Designing a minibinder against a Deinococcus Roadblock/LAMTOR2 domain protein

This site poses two chemical problems side by side. A helix rich in alanine, valine and leucine offers a greasy surface dotted with serine and threonine hydroxyls, while the adjacent strand offers backbone groups that can take hydrogen-bonding partners. An 82-residue minibinder has to fit both at once.

Target sequence: MPAEASSPALTRLLDTRGVRFAALIGPDNQVIGSAGSAPPDPALVQAAKAVAESLSVTVGGQGLQDLMMDLSGGPVLLTPQQSNVLVVGFDEVGNLGRVRFAVKREISKL

Starting binder: MLYEVFLKVEFLDSGDKIFIVRLLDAESEEEVRRIRRKIVRNAKEILLEHGFDNAIIELRIKRIGGDQEFYPRLVISPEDLN

The binder lays its second strand along the target strand around D70, with its first strand and first helix facing the target helix around V51 and L55. Mutations are always in the binder. All structures and binding effects here are a prediction model's estimates, and nothing has been measured.

1. The first round makes L24->Q and I39->F, and predicted affinity falls sharply. On the binder's second strand, Q24 still reaches target V59, but sets a polar amide against a hydrocarbon. On the binder's helix, F39 keeps target L55 and trades T58 for V51 and S54. Either mutation could be responsible, and the starting design remains the running best.

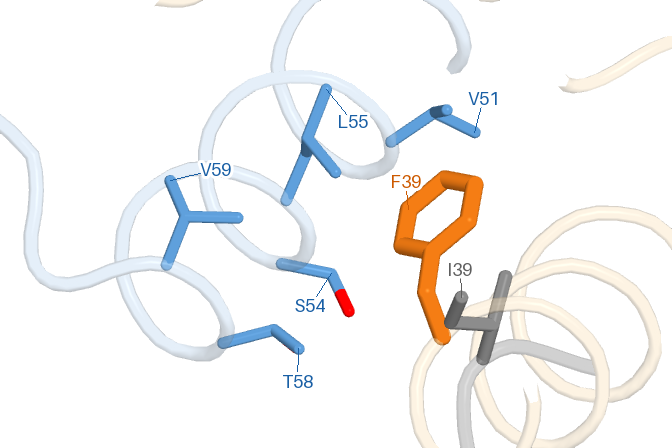
I39->F beside target V51, S54, L55 and T58, with the old side chain gray, the new one orange and target residues blue. The close-ups each come from a single predicted structure, whose polar contacts are dashed; the text goes by what most predictions agree on, which may be fewer bonds.

2. K17->P with L47->A probably impairs binding severely. The model cannot place this variant with confidence. Binder K17 had a backbone hydrogen bond to target D70, and proline, which lacks an amide hydrogen, suits strand pairing poorly. That is a plausible cause, though shrinking L47, which only grazed target V51, could also unsettle the binder's helix.

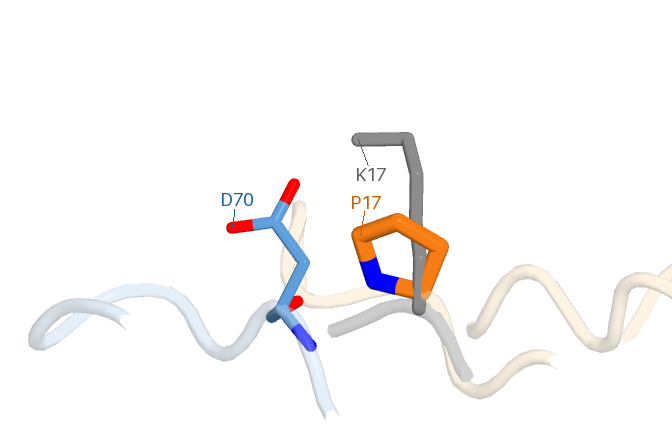
K17->P near target D70, with the variant laid onto the earlier pose.

3. The mutant with I20->V and I46->Y shows diminished binding in the prediction. Binder I20 reaches from the second strand to target V51, A52, L55 and L67, and the shorter valine loses V51. On the binder's helix, Y46 also leaves V51, lying against target A50 and S54. Poorer coverage of that valine may be the cost.

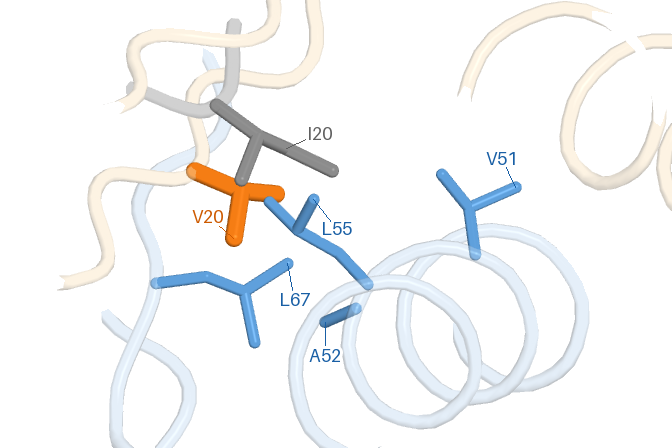
I20->V among target V51, A52, L55 and L67.

4. Swapping in D16->E and I46->N should leave an about equally good binder. E16 preserves the aspartate's contacts with target L44 and L71 and its hydrogen bonds to S72. N46, though polar, still rests on target A50 and V51. Binder N42 picks up hydrogen bonds to target S54 and T58 without evident benefit, and neither mutation is kept.

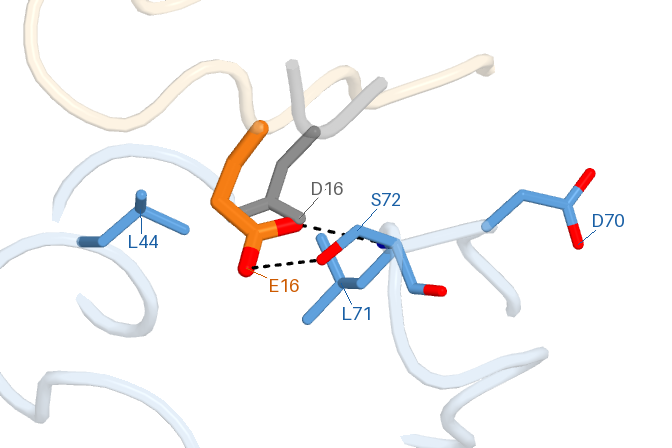
D16->E near target L44, D70, L71 and S72.

5. The F11->L and I39->F substitutions enhance predicted affinity, and this becomes the running best. L11, on the first strand, largely withdraws from target L44, while F39 adds target S54 to L55 and T58. Binder F19 now packs against target M68 and forms a backbone hydrogen bond with it, extending the strand pairing. Since I39->F also appeared in round 1, its partner mutation evidently matters.

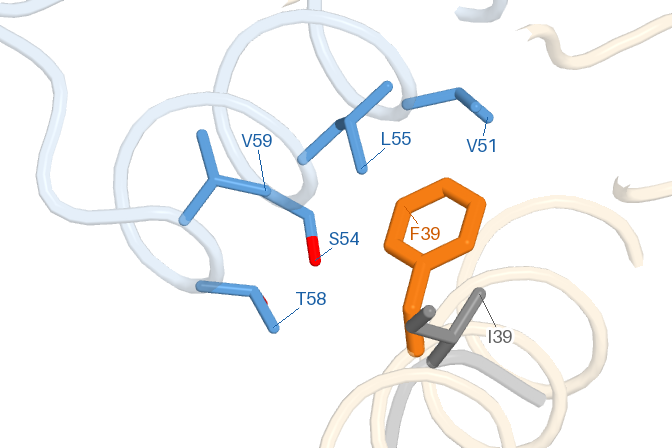
I39->F against target S54, L55 and T58.

6. The computed effect of L7->I, L24->E, F39->E and L47->P is strongly negative. No reliable pose emerges. Acids replace the hydrophobic side chains that covered target V59 and L55, and a proline enters the binder's helix where L47 met target V51. A disrupted helix is a reasonable suspect, but the mutations cannot be separated.

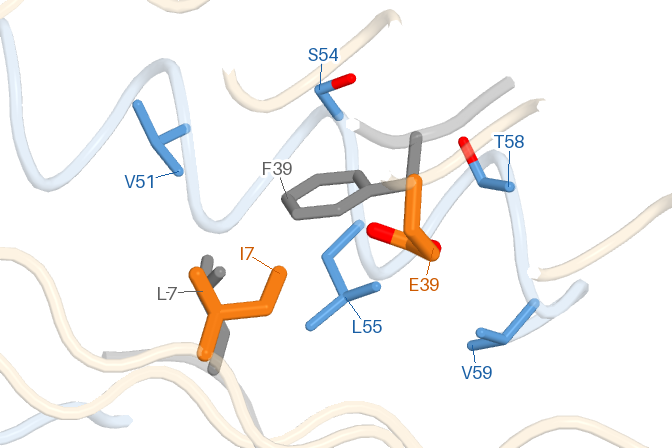
F39->E and L7->I near target V51, L55 and T58, with the variant laid onto the earlier pose.

7. Next come D16->N, F19->M, I46->T and L47->Y, and modelled affinity worsens greatly. Binder N16 and Y47 retain their contacts with target L71 and V51, respectively. M19 keeps the backbone bond to target M68, but its side chain moves to D70, and the small T46 gives up target A50 and V51. Weaker packing on both strand and helix may explain the drop.

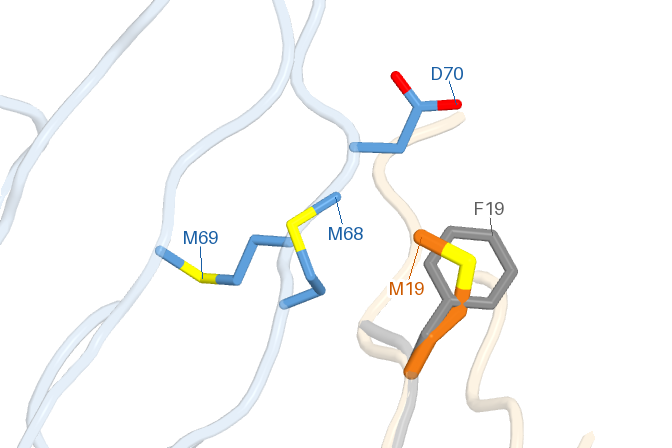
F19->M beside target M68, M69 and D70.

8. V5->F with L24->I probably makes little difference to binding. F5, on the first strand, touches target L55 as valine did, and I24 reaches L55 as well as V59. Meanwhile binder I20 shifts from target L55 to L67, and binder R22 loses its hydrogen bond to target S56. Gains and losses may cancel, so round 5 remains the running best.

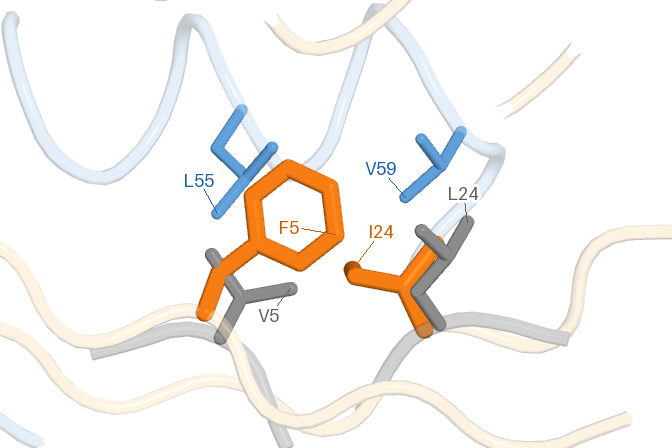
L24->I and V5->F beside target L55 and V59.

9. For the mutant carrying V5->E, I20->V, A43->M and I46->T, predicted binding is greatly diminished. Its placement is too uncertain to read new contacts. All the original side chains lay near target V51 or L55. Adding a charge, trimming both isoleucines and enlarging an alanine could spoil that hydrophobic fit in several ways.

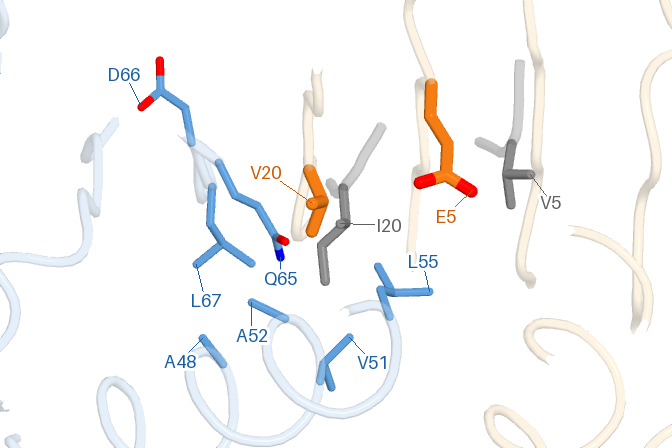
I20->V and V5->E near target V51, A52, L55 and L67.

10. Swapping in L7->A, F39->M, N42->S and H50->Y is expected to leave binding about level. Binder position 7 hardly touches the target before or after. M39 keeps only target T58, but S42 hydrogen-bonds to target S54 and the larger Y50 spreads from target A47 onto Q46 and A50. These may offset each other, and none is carried forward.

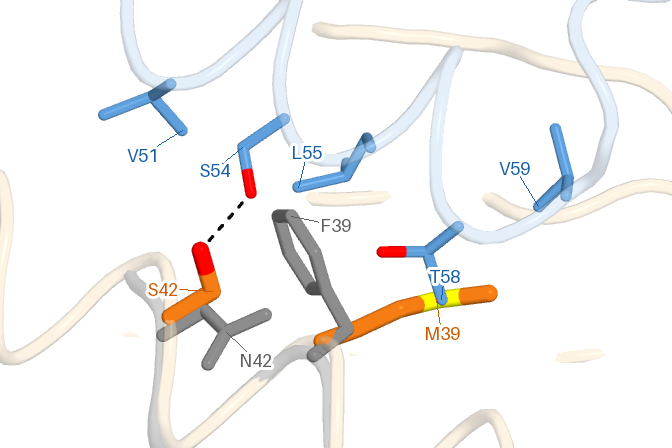
F39->M and N42->S near target S54, L55 and T58.

11. The I18->Y and I35->V substitutions sharply reduce predicted affinity. Y18 still contacts target A48 and M69, and V35, on the binder's helix, settles against target T58. Along the binder's second strand, however, F19 stops packing on target M68 and R22 loses its hydrogen bonds to the backbone of target Q65 and D66. The bulky tyrosine may be nudging that strand out of position.

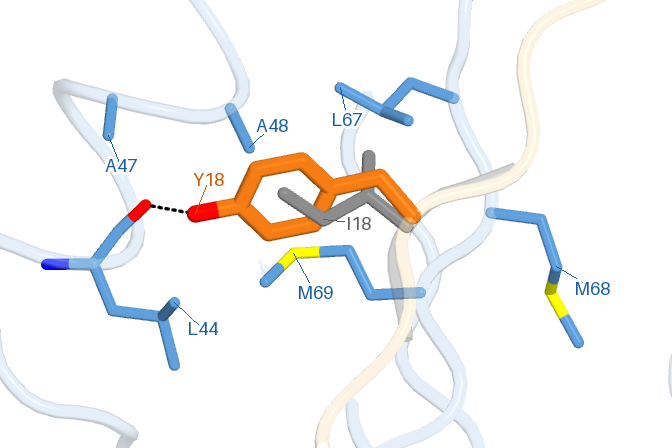
I18->Y near target A48, M68 and M69.

12. The effect of V5->I, K17->R, I18->M and F19->Q on modelled binding is negative. I5 stays on target L55, and R17 adds a salt bridge to target D70. But M18 loses target M69, and Q19 keeps its backbone bond to target M68 without the side-chain packing. The new charge pair apparently does not make up for the rest.

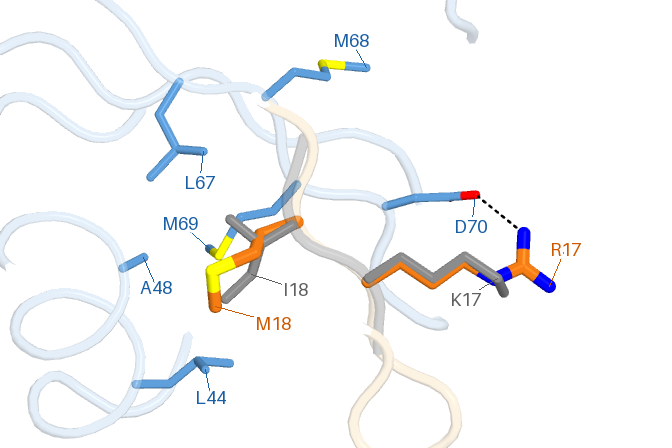
I18->M and K17->R near target A48, M69 and D70.

13. This round tries V9->I and F39->E, and predicted affinity improves, giving a new running best. On the first strand, I9 reaches target V51, where valine made no steady contact. E39 still packs against target L55 and T58, and adds hydrogen bonds to S54, T58 and the L55 backbone. Glutamate plausibly suits this hydroxyl-lined spot, so it need not have caused the loss in round 6, though here it shares any credit with I9.

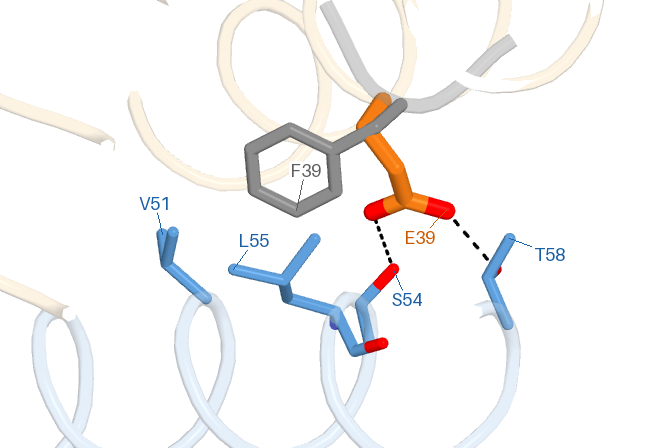
F39->E beside target S54, L55 and T58.

14. F19->V with I46->Y probably impairs binding badly. V19 holds the backbone bond to target M68 but no longer packs against it, echoing rounds 7 and 12. Y46 keeps target A50 and V51 and adds S54, so lost coverage of V51 cannot explain this result. The missing phenyl ring or an awkward tyrosine fit might.

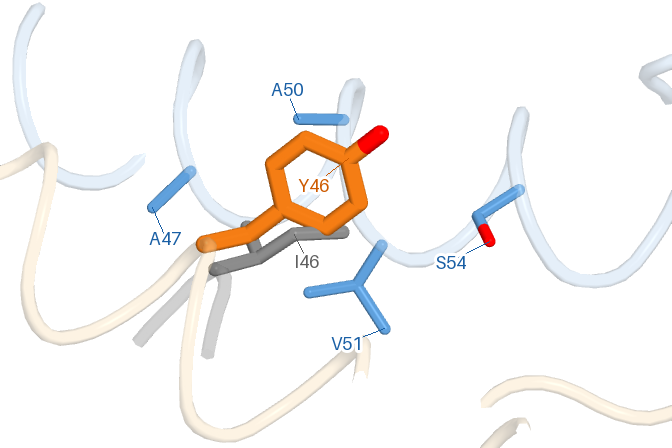
I46->Y against target A50, V51 and S54.

15. The D16->V and R22->Y mutant has much weaker predicted binding. The model finds no dependable arrangement for it. Binder D16 had rested on target L71, while R22 lay across target L55 and V59 and hydrogen-bonded to S56, Q65 and the backbone of Q65 and D66. Tyrosine is unlikely to reproduce that network.

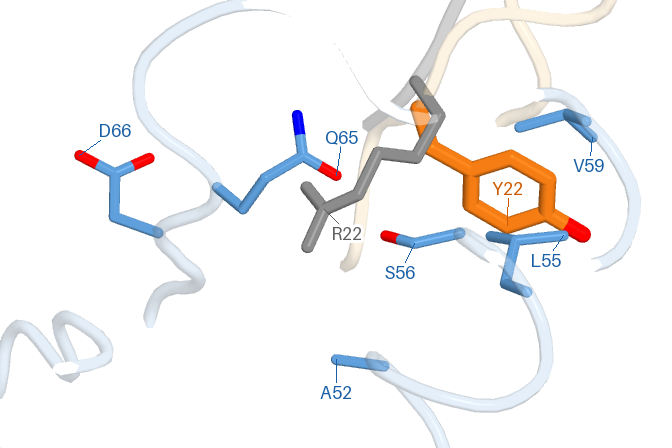
R22->Y near target S56, Q65 and D66, with the variant laid onto the earlier pose.

16. Swapping in R22->Y and I46->A should leave a far weaker binder. This time the contacts can be read: Y22 packs against target L55, V59 and Q65 but makes none of the arginine's hydrogen bonds. A46 still touches target A50 and V51, while binder E39 loses its bonds to target S54 and T58. With round 15, this suggests that position 22 needs more than packing.

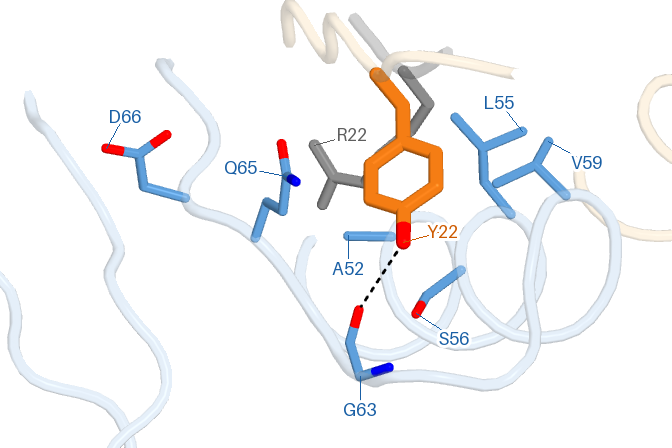
R22->Y among target L55, S56, V59, Q65 and D66.

17. The I20->V and E39->D substitutions reduce computed affinity. V20 again loses target V51. The shorter D39 gives up target S54 and T58 and hydrogen-bonds to S56, while binder R22 loses its own bond to that serine. New backbone bonds from binder V21 to target Q65 and D66 evidently do not compensate.

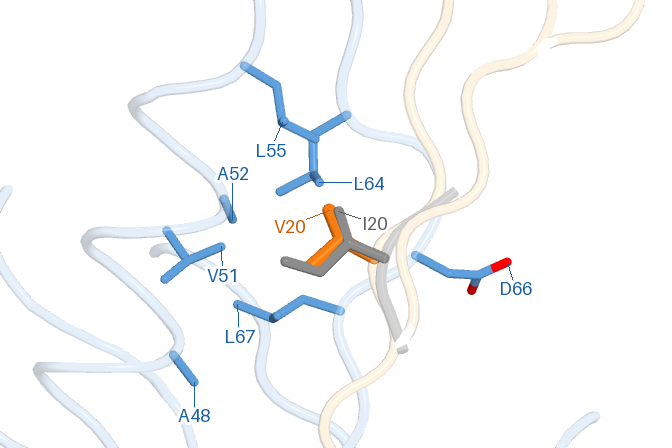
I20->V near target V51, A52 and L55.

18. The predicted effect of E39->I, N42->D, F52->Y and P72->S is positive, and all are carried into the running best. I39 returns to purely hydrophobic packing on target L55 and T58, and D42 loses the hydrogen bond to target S54. Y52, in a binder loop, keeps target A47 but leaves L44, and binder position 72 has no steady contact either way. Binder K38 gains target T58, but the contacts do not really explain the improvement.

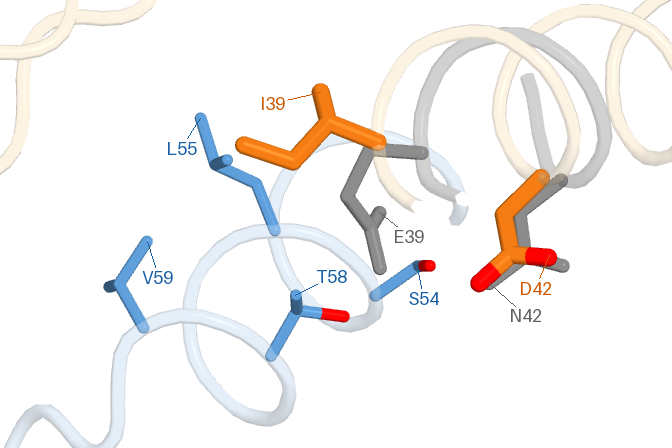
E39->I and N42->D near target S54, L55 and T58.

19. With I9->Y and I39->V, modelled affinity worsens greatly. Y9 still meets target V51 and V39 still meets target L55 and T58, while binder I18 loses target A48. Tyrosine may crowd the interface, or valine may fill its space less well, but so small a change in contacts leaves the cause open.

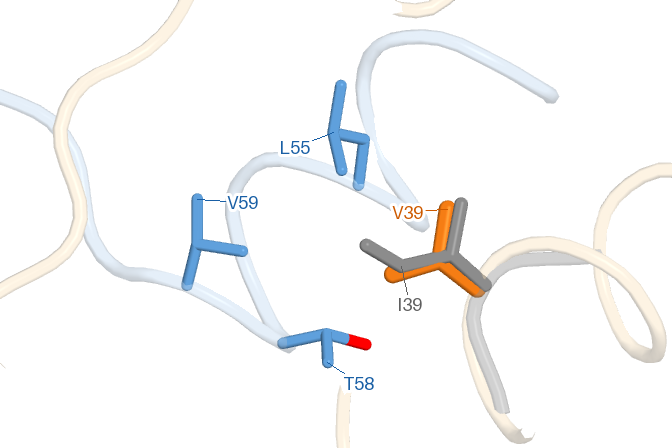
I39->V beside target L55, T58 and V59.

The overall best is the round 18 design, predicted to bind far better than the start, with a confidently modelled interface. It carries V9->I, F11->L, N42->D, F52->Y and P72->S, and position 39 is back to isoleucine.

Final binder: MLYEVFLKIELLDSGDKIFIVRLLDAESEEEVRRIRRKIVRDAKEILLEHGYDNAIIELRIKRIGGDQEFYSRLVISPEDLN

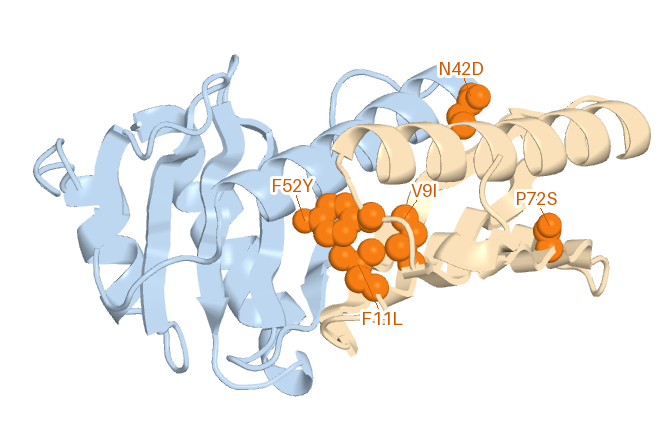
The final complex, with the target pale blue, the binder pale orange and side chains that differ from the start as orange spheres.

So what does this target want? Every round combined mutations, so the preferences are inferences. The predictions favor a binder strand paired through the backbone of K17 and F19 with target D70 and M68, with the phenylalanine ring also packing on M68. They favor isoleucine at binder positions 18 and 20 to fill the space between the target's helix and strand, and arginine at 22 to hydrogen-bond with target S56, Q65 and D66.

Along the target helix, they favor medium-sized aliphatic side chains: binder I9, I46 and L47 around target V51, and leucine or isoleucine at binder position 24 against target V59. Position 39 is more flexible, since isoleucine, phenylalanine and glutamate each appear in an improved design, always touching target L55 and T58.

The predictions argue against proline in the pairing strand or contact helix, against shortening binder I20 or replacing F19, and against tyrosine at binder positions 9, 18, 22 or 46. An extra hydrogen bond or salt bridge does not reliably improve predicted binding, particularly when hydrophobic packing is lost alongside it.